User: What surface does this minibinder cover on its target, a bacterial DUF1857 domain-containing protein?

Target: MTFEHIVQINDLTKPELPVLTRFQVWEGLVLRARRPDKFLVGVDDYEILDQGPAYLKRSLQLPGLQVVDEVTFWHEARIEYRTQPTATLPAATLVMDIEEPEPASLFVRFRYETASIENRGDSMPYDQYLEQAYVVTDIETIQIIRQLAETGVFC

Starting binder: DEVIERFLEKFKELLEEGSDSDSGVSAVYYSFYFYLISYFASHPDGDPEEVEEVLEEMMDAIEDFMEEERR

The predicted pose of the binder on its target:
């Protein structure tokens, strides 16, 4: 399954709304990687297993799941999450790209790649439900970043 | 089944905490929907009808919560 969703960051037609900078969006996306407990619902625990200037390896304890992933950063441009496969789960990828087609007209493109679940021999549209969950989660991520930026955390 | 019971307890707890708005309820629901599907993907022996039962219990909890908020 491949699914892509774009979230608008700034609506320049609404001057009453704060305008986020690329730096603020970037710092928010980096924080999402470093503090999954602030962004993901139900994170029971997490640990940074390894790190470098543009790299993290994380372990996340989610409801019913333990996930290990590797995160790669391209400064102010892209973050990529690669989930390690297990005996029962295939590898998965999430890529977040910051796009700015016009000055201050900022968007984040979320792209998900994973194995389809619909081949389990039932009629449930699991991929469609997962896509809806991705959309809701992406919007929530941006909302959290906006709220944090309004408190001055990102300067 | 102990995993499922704790899953639902955590869902109800976060529903109450994160539900100041309709978007908060949606975020909790879809996050736990994702966790449930991922759990079943990691347990190929699992019963598909159990997924539907858990989803139904999650919706019942949302309905009960929404009724309490109206009161």
């Amino acid at each position: 399954m491949t699914f892509e969703h774009i979230v608008q960051i700034n609506d320049l037609t609404k001057p009453e709304l704060p305008v986020l900078t690329r730096f603020q969006v970037w710092e928010g996306l980096v924080l999402r990687a470093r503090r999954p407990d602030k962004f993901l619902v139900g994170v029971d625990d997490y640990e940074i297993l390894d790190q470098g200037p543009a790299y993290l390896k994380r372990s996340l304890q989610l409801p019913g799941l333990q996930v290990v992933d590797e995160v790669t950063f391209w400064h102010e441009a892209r973050i990529e999450y690669r989930t390690q496969p297990t005996a029962t789960l295939p590898a998965a990828t999430l890529v977040m790209d910051i796009e700015e087609p016009e000055p201050a007209s900022l968007f984040v493109r979320f792209r998900y790649e994973t194995a389809s679940i619909e081949n389990r021999g039932d009629s449930m549209p699991y991929d469609q439900y997962l896509e809806q969950a991705y959309v809701v989660t992406d919007i929530e991520t941006i909302q959290i970043i906006r709220q944090l930026a309004e408190t001055g955390v990102f300067c | 089944d102990e995993v499922i019971e704790r899953f639902l307890e955590k869902f109800k707890e976060l529903l109450e905490e994160g539900s100041d708005s309709d978007s908060g309820v949606s975020a909790v629901y879809y996050s736990f929907y994702f966790y449930l599907i991922s759990y079943f993907a990691s347990h190929p022996d699992g019963d598909p009808e159990e997924v539907e039962e858990v989803l139904e219990e999650m919706m019942d909890a949302i309905e009960d919560f929404m009724e309490e908020e109206r009161r």

Advisor: A largely hydrophobic one, formed by a target helix running through Y126, L130 and E140 and by nearby loops and strands bearing V41, P63, L65 and L89. The binder's second helix lies across it, with its first and third at the edges. All structures and outcomes here are computer predictions, with no binding measurements behind them.

User: Up, down or flat: how do the binder mutations G18A, I37L and S42A together affect binding?

Advisor: Predicted binding goes down. Originally, loop residue G18 makes no lasting contact, I37 rests on target I117 and Y126, and S42 meets target T88 and L89. The mutant has no reliable pose, so its contacts cannot identify a cause.

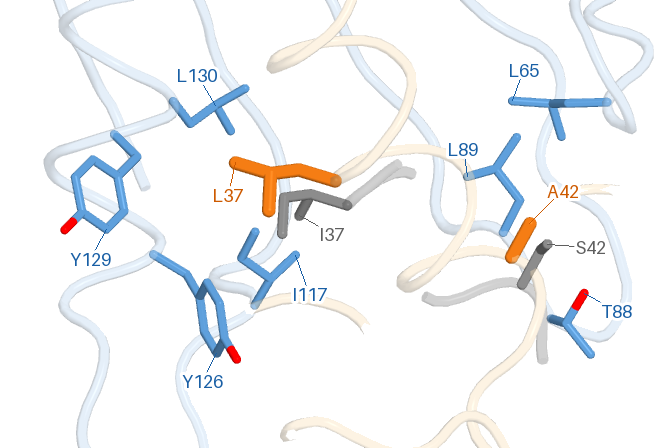
I37L and S42A near target T88, L89, I117 and Y126, with old side chains gray, new ones orange and target residues blue. The close-ups each come from a single predicted structure, whose polar contacts are dashed; only those that persist from model to model count as bonds in the text.

User: Does a mutant with I37R, S42N and V51M hold on more tightly?

Advisor: Seemingly not; its predicted grip loosens, and its placement is uncertain. Binder I37 and third-helix V51 both lean on target Y126. Arginine brings charge to that greasy spot, though any of the three could be responsible.

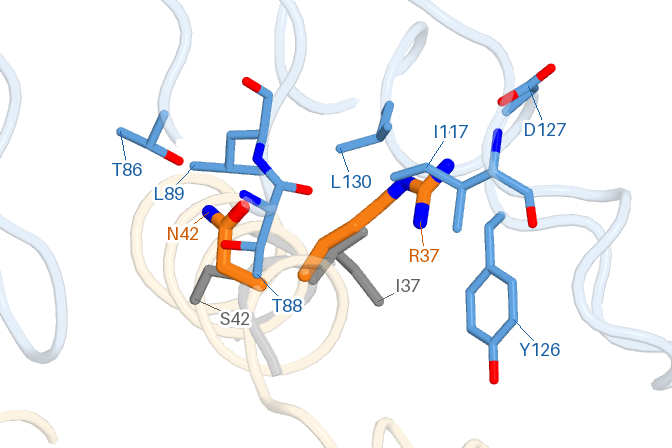
I37R and S42N overlaid on the earlier pose, near target T88, L89, I117 and Y126.

User: Is F34Y with Y35E and E52Q a downgrade from the starting design?

Advisor: Yes, a predicted downgrade, with no trustworthy pose. Binder F34 lies against target L130 and Y134, while E52 only grazes target M124. Binder Y35 hydrogen-bonds to target V41's backbone amid L62, P63 and L65, a nonpolar setting that probably suits glutamate poorly.

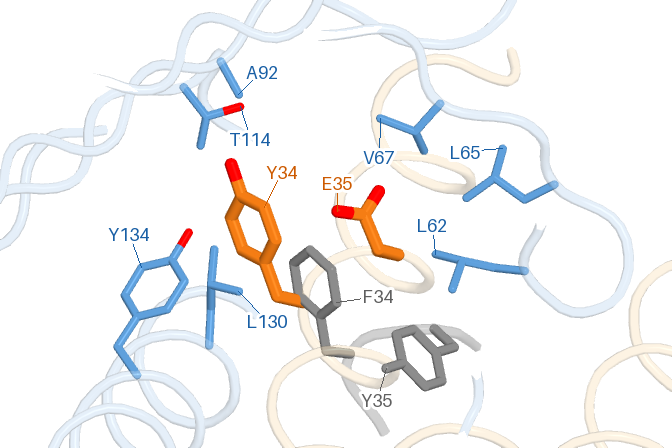
Y35E and F34Y near target L62, L65, L130 and Y134.

User: Would S42A alone mature affinity?

Advisor: No, computed affinity stays flat. Alanine keeps the backbone hydrogen bond to target T88 and the contact with L89, so the serine hydroxyl looks dispensable. Binder F40 loses its backbone bond to target R120 at no evident cost.

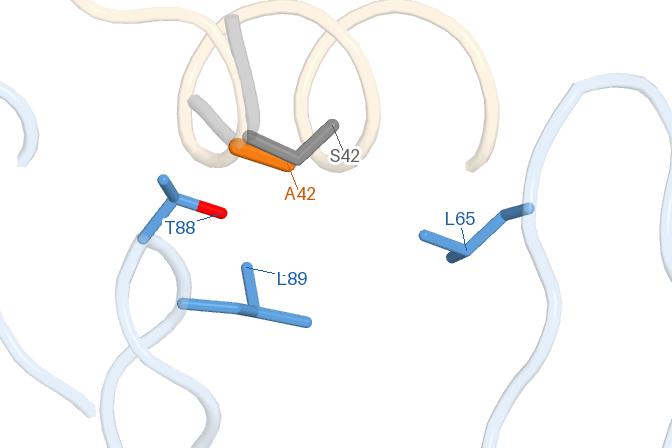
S42A near target T88 and L89.

User: Do S26Y, Y33H and E52R leave binding better or worse?

Advisor: Worse, in the prediction. Binder S26 and E52 start with glancing contacts, whereas Y33 rests on target Y129. Without a dependable pose, the effects of added bulk, a smaller ring and a reversed charge cannot be separated.

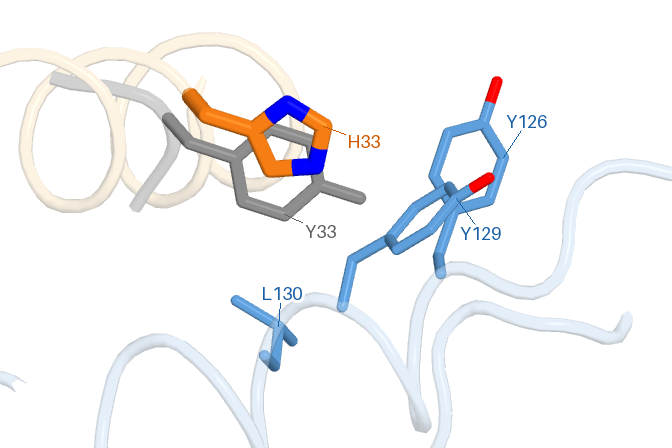
Y33H overlaid on the earlier pose, near target Y126 and Y129.

User: Which way does binding move with Y35L, F40I and E52R?

Advisor: Down, as modelled, and the pose is unresolved. Leucine cannot supply a side-chain hydrogen bond as tyrosine can, which may matter beside target V41. But binder F40, whose backbone bonds to target R120, changes too, as does the charge at 52.

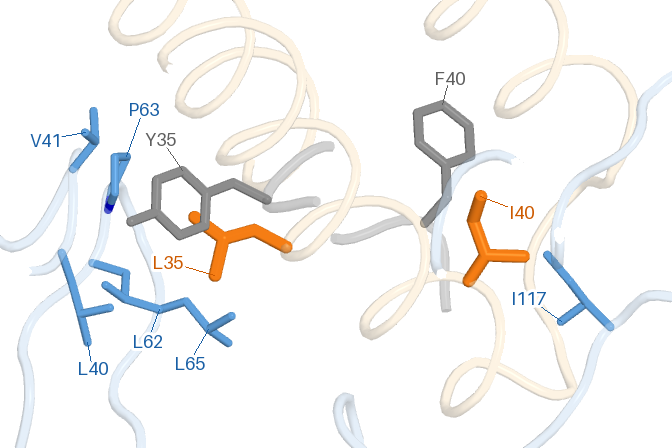
Y35L and F40I near target V41, L62, P63, L65 and I117.

User: Do L14M, S38Y and E52H tighten the hold?

Advisor: Seemingly not; the computed hold weakens. Binder L14, on the first helix, skims target V41 and G42, and S38 touches target L65. Tyrosine demands much more room than serine, but with no credible pose and two other mutations, the cause stays open.

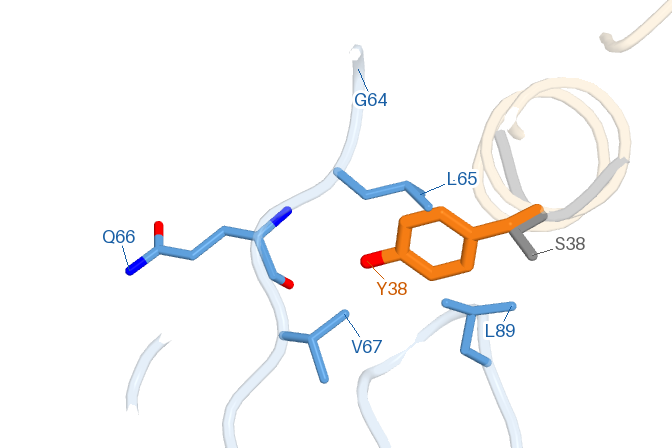
S38Y overlaid on the earlier pose, near target L65 and L89.

User: Is I37L by itself a step down?

Advisor: Yes, a predicted step down, leaving no reliable pose. Leucine is comparably hydrophobic but branches farther from the backbone, so the fit against target I117 and Y126 seems to depend on shape. This could account for the G18A, I37L and S42A result.

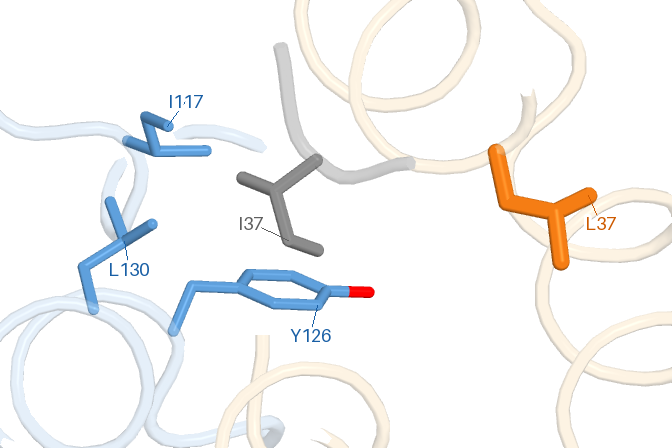
I37L overlaid on the earlier pose, near target I117, Y126 and L130.

User: Is Y30A an affinity-maturing change?

Advisor: No, it erodes predicted affinity, and the binder's position becomes uncertain. Its Y30 covers target Q132, A133 and V136, and this design apparently cannot spare that coverage.

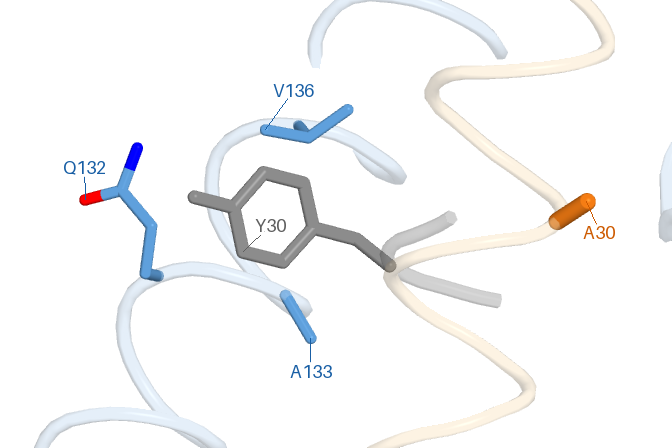
Y30A overlaid on the earlier pose, near target Q132, A133 and V136.

User: Better or worse with I37R alone?

Advisor: Worse, by prediction, again without a dependable pose. A long, charged side chain probably cannot replace isoleucine's compact fit against target I117 and Y126.

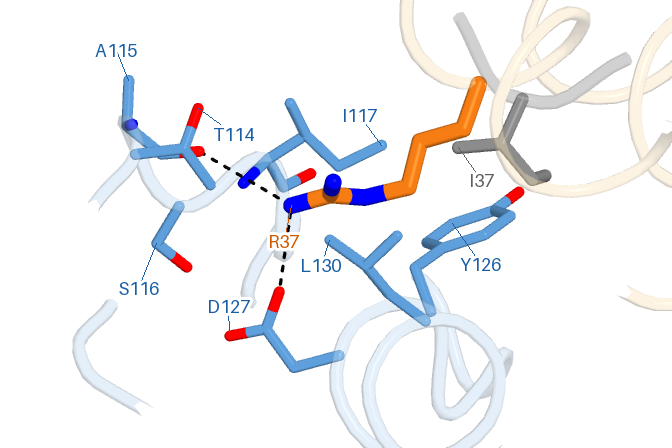
I37R near target I117, Y126 and L130.

User: Up, down or flat for S23R, Y33T and S38L?

Advisor: Predicted binding goes far up, making this the best design so far. Binder position 23, previously without a lasting contact, now forms a salt bridge with target E140 and touches Q143. Leucine at 38 offers target L65 a greasier partner than serine. T33 still meets target Y129, now joined by binder I37 and L55, while binder A41 reaches target I117. Charge pairing and tighter packing plausibly both help, but no mutation is isolated.

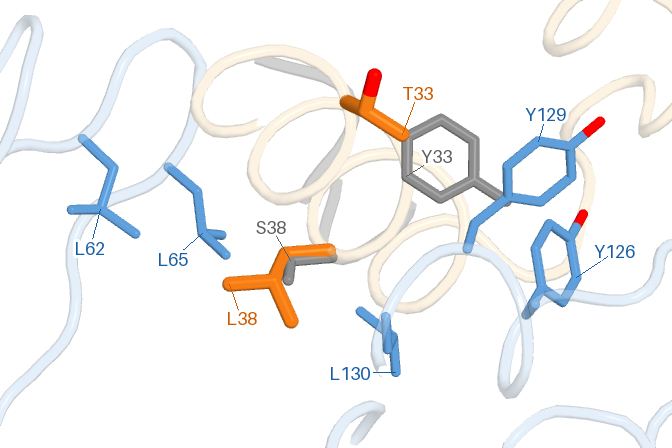
S38L and Y33T near target L65, Y129 and L130.

User: Does adding A27V strengthen the grip?

Advisor: Seemingly yes; the modelled grip tightens, and this becomes the best design so far. Valine sits against target E140 as alanine does, perhaps filling the space better. The contacts hardly explain the gain, since binder R23 leaves target Q143, and binder S31 and F32 leave target V41.

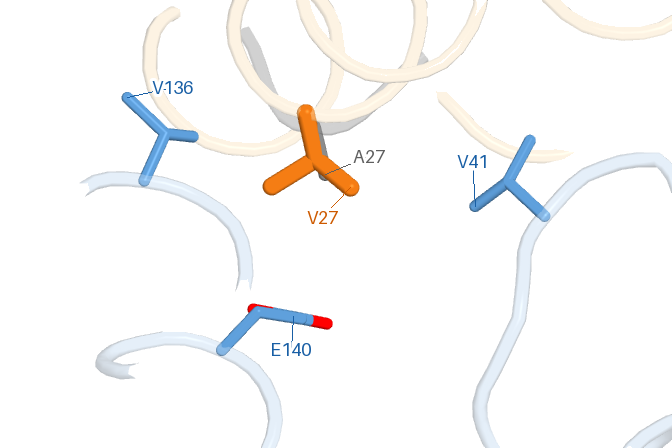
A27V near target V41, V136 and E140.

User: Are Y39M, F40W and L55Q a downgrade from that?

Advisor: Yes, a computed downgrade. Binder M39 still touches target G64, and W40 adds packing on target I117 and R120 to that on Y126. However, Q55 only brushes target Y129, where leucine sits snugly. Losing that hydrophobic contact may outweigh the gains, which include renewed contact with target V41.

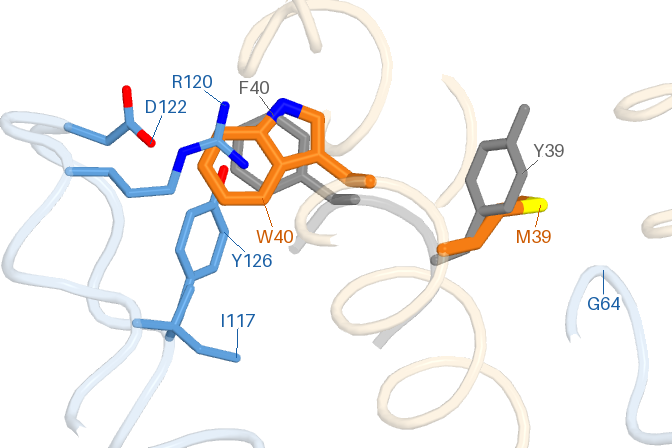
F40W and Y39M near target G64, I117, R120 and Y126.

User: Would L14I, Y30F and F34Y mature affinity?

Advisor: No, predicted affinity stays level. Each keeps its target partners: V41 for position 14; Q132, A133 and V136 for 30; L130 and Y134 for 34. Both rings seem to work mainly by packing, with or without a hydroxyl.

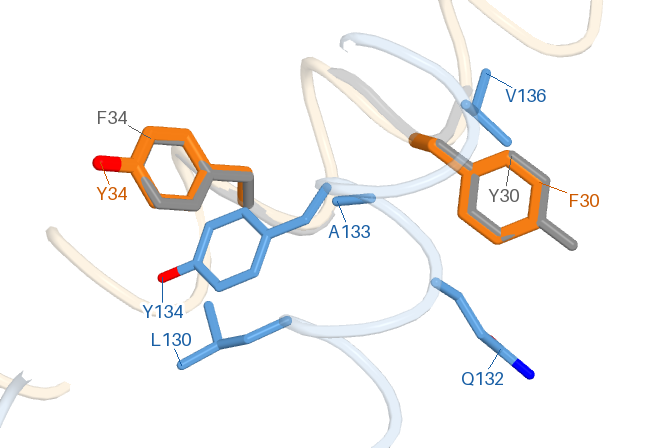
Y30F and F34Y near target L130, Q132, A133, Y134 and V136.

User: Does Y30A leave the best design so far better or worse?

Advisor: Neither; predicted binding looks about equal. Alanine loses target Q132 but keeps A133 and V136. The same mutation hurts the starting design, so the improved interface presumably depends less on this ring.

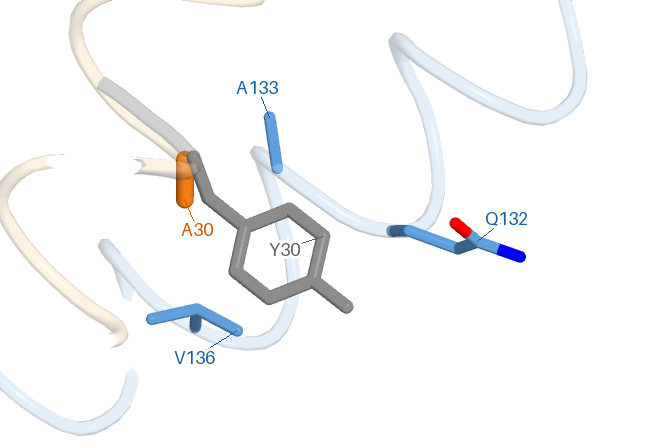
Y30A near target Q132, A133 and V136.

User: How does binding move with V28L, F40W and L55G?

Advisor: Far down in the prediction, with no reliable pose. Binder V28 only grazes target V41 beforehand, and W40 is compatible with a pose in another mutant. Glycine is a suspect, since it removes the side chain resting on target Y129 and may loosen the third helix.

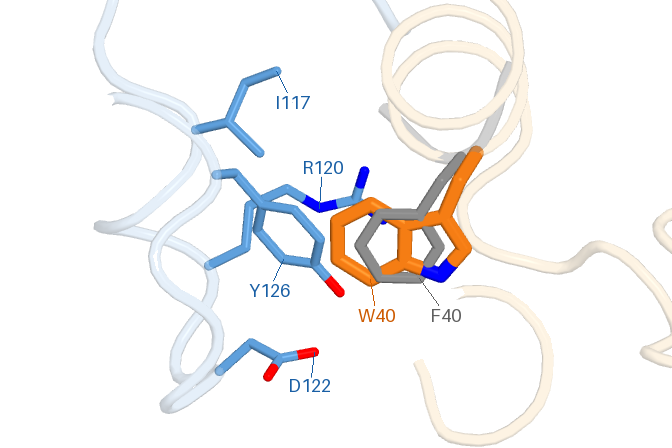
F40W near target I117, R120 and Y126.

User: Do S26E, F34I and L38F give a tighter hold?

Advisor: Seemingly yes; the predicted hold tightens, and this is now the best design so far. Binder F38 keeps target L65 and L89 and also reaches A92, T114 and L130. I34 adds target A133 to L130 and Y134, and E26 settles against target V136, which serine only skims. Binder V28, S31 and F32 engage target V41, while contacts with target G64 and D122 lapse, along with binder F40's on Y126. The smaller residue at 34 may make room for the ring at 38, though they are only tested together.

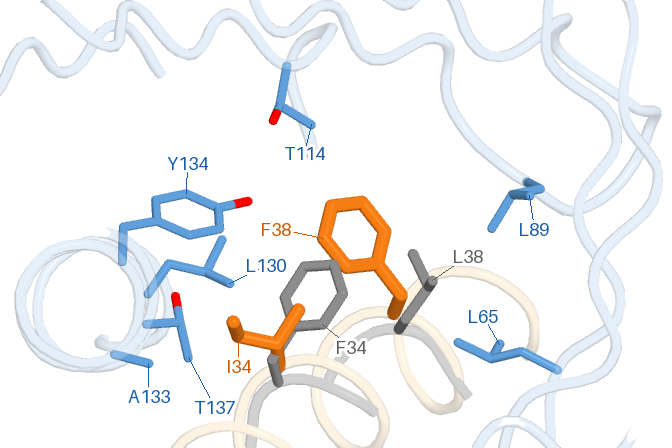
L38F and F34I near target L65, L89, T114, L130, A133 and Y134.

User: Should Y30A, S42A and H43N count as a downgrade?

Advisor: No, essentially a lateral move in the prediction. Binder A30 gives up the packing and hydrogen bond with target Q132, while A42 keeps target T88 and L89. Loop residue N43 gains a backbone bond to target R120, and binder F38 touches target P90, without net benefit.

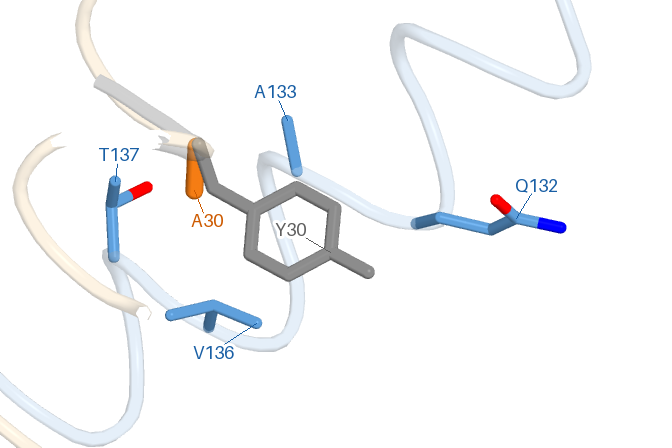
Y30A near target Q132, A133 and V136.

User: Does S42A on its own mature this design's affinity?

Advisor: No, modelled affinity is flat. Alanine meets target T88 and L89 just as serine does, again suggesting the hydroxyl adds little.

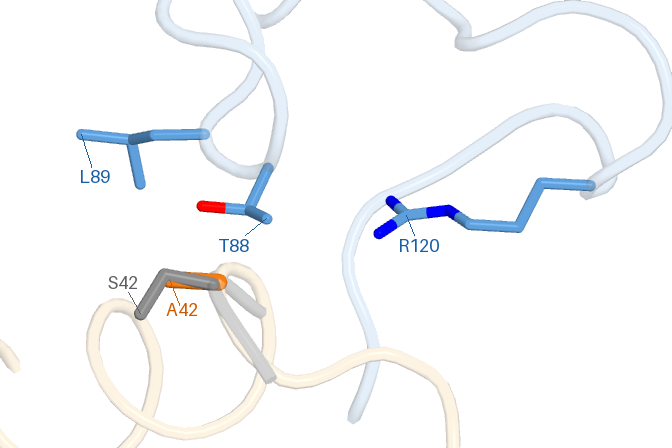
S42A near target T88, L89 and R120.

User: Which design is best overall?

Advisor: The one carrying S23R, S26E, A27V, Y33T, F34I and S38F. Its interface is confidently modelled, and it is predicted to bind far better than the start.

Final binder: DEVIERFLEKFKELLEEGSDSDRGVEVVYYSFTIYLIFYFASHPDGDPEEVEEVLEEMMDAIEDFMEEERR

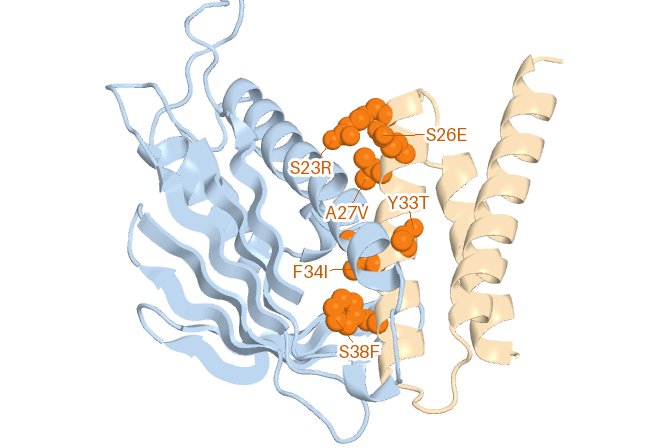
The final complex, with the target pale blue, the binder pale orange and side chains differing from the start as orange spheres.

User: What does this target want from a binder?

Advisor: The predictions favor a hydrophobic second helix: isoleucine at 37 against target Y126, Y129 and L130, a large nonpolar residue at 38 beside target L65 and L89, and a hydrophobic one at 34. They also favor valine at 27 and, from combined mutations only, arginine at 23 opposite target E140, tyrosine at 35 by target V41, and leucine at 55 on target Y129. At the edge, binder K10 pairs with target D44.

Position 42 accepts alanine, as does 30 once the interface is improved. The predictions argue against leucine or arginine at 37 and, less certainly, against replacing Y35 or putting glutamine or glycine at 55.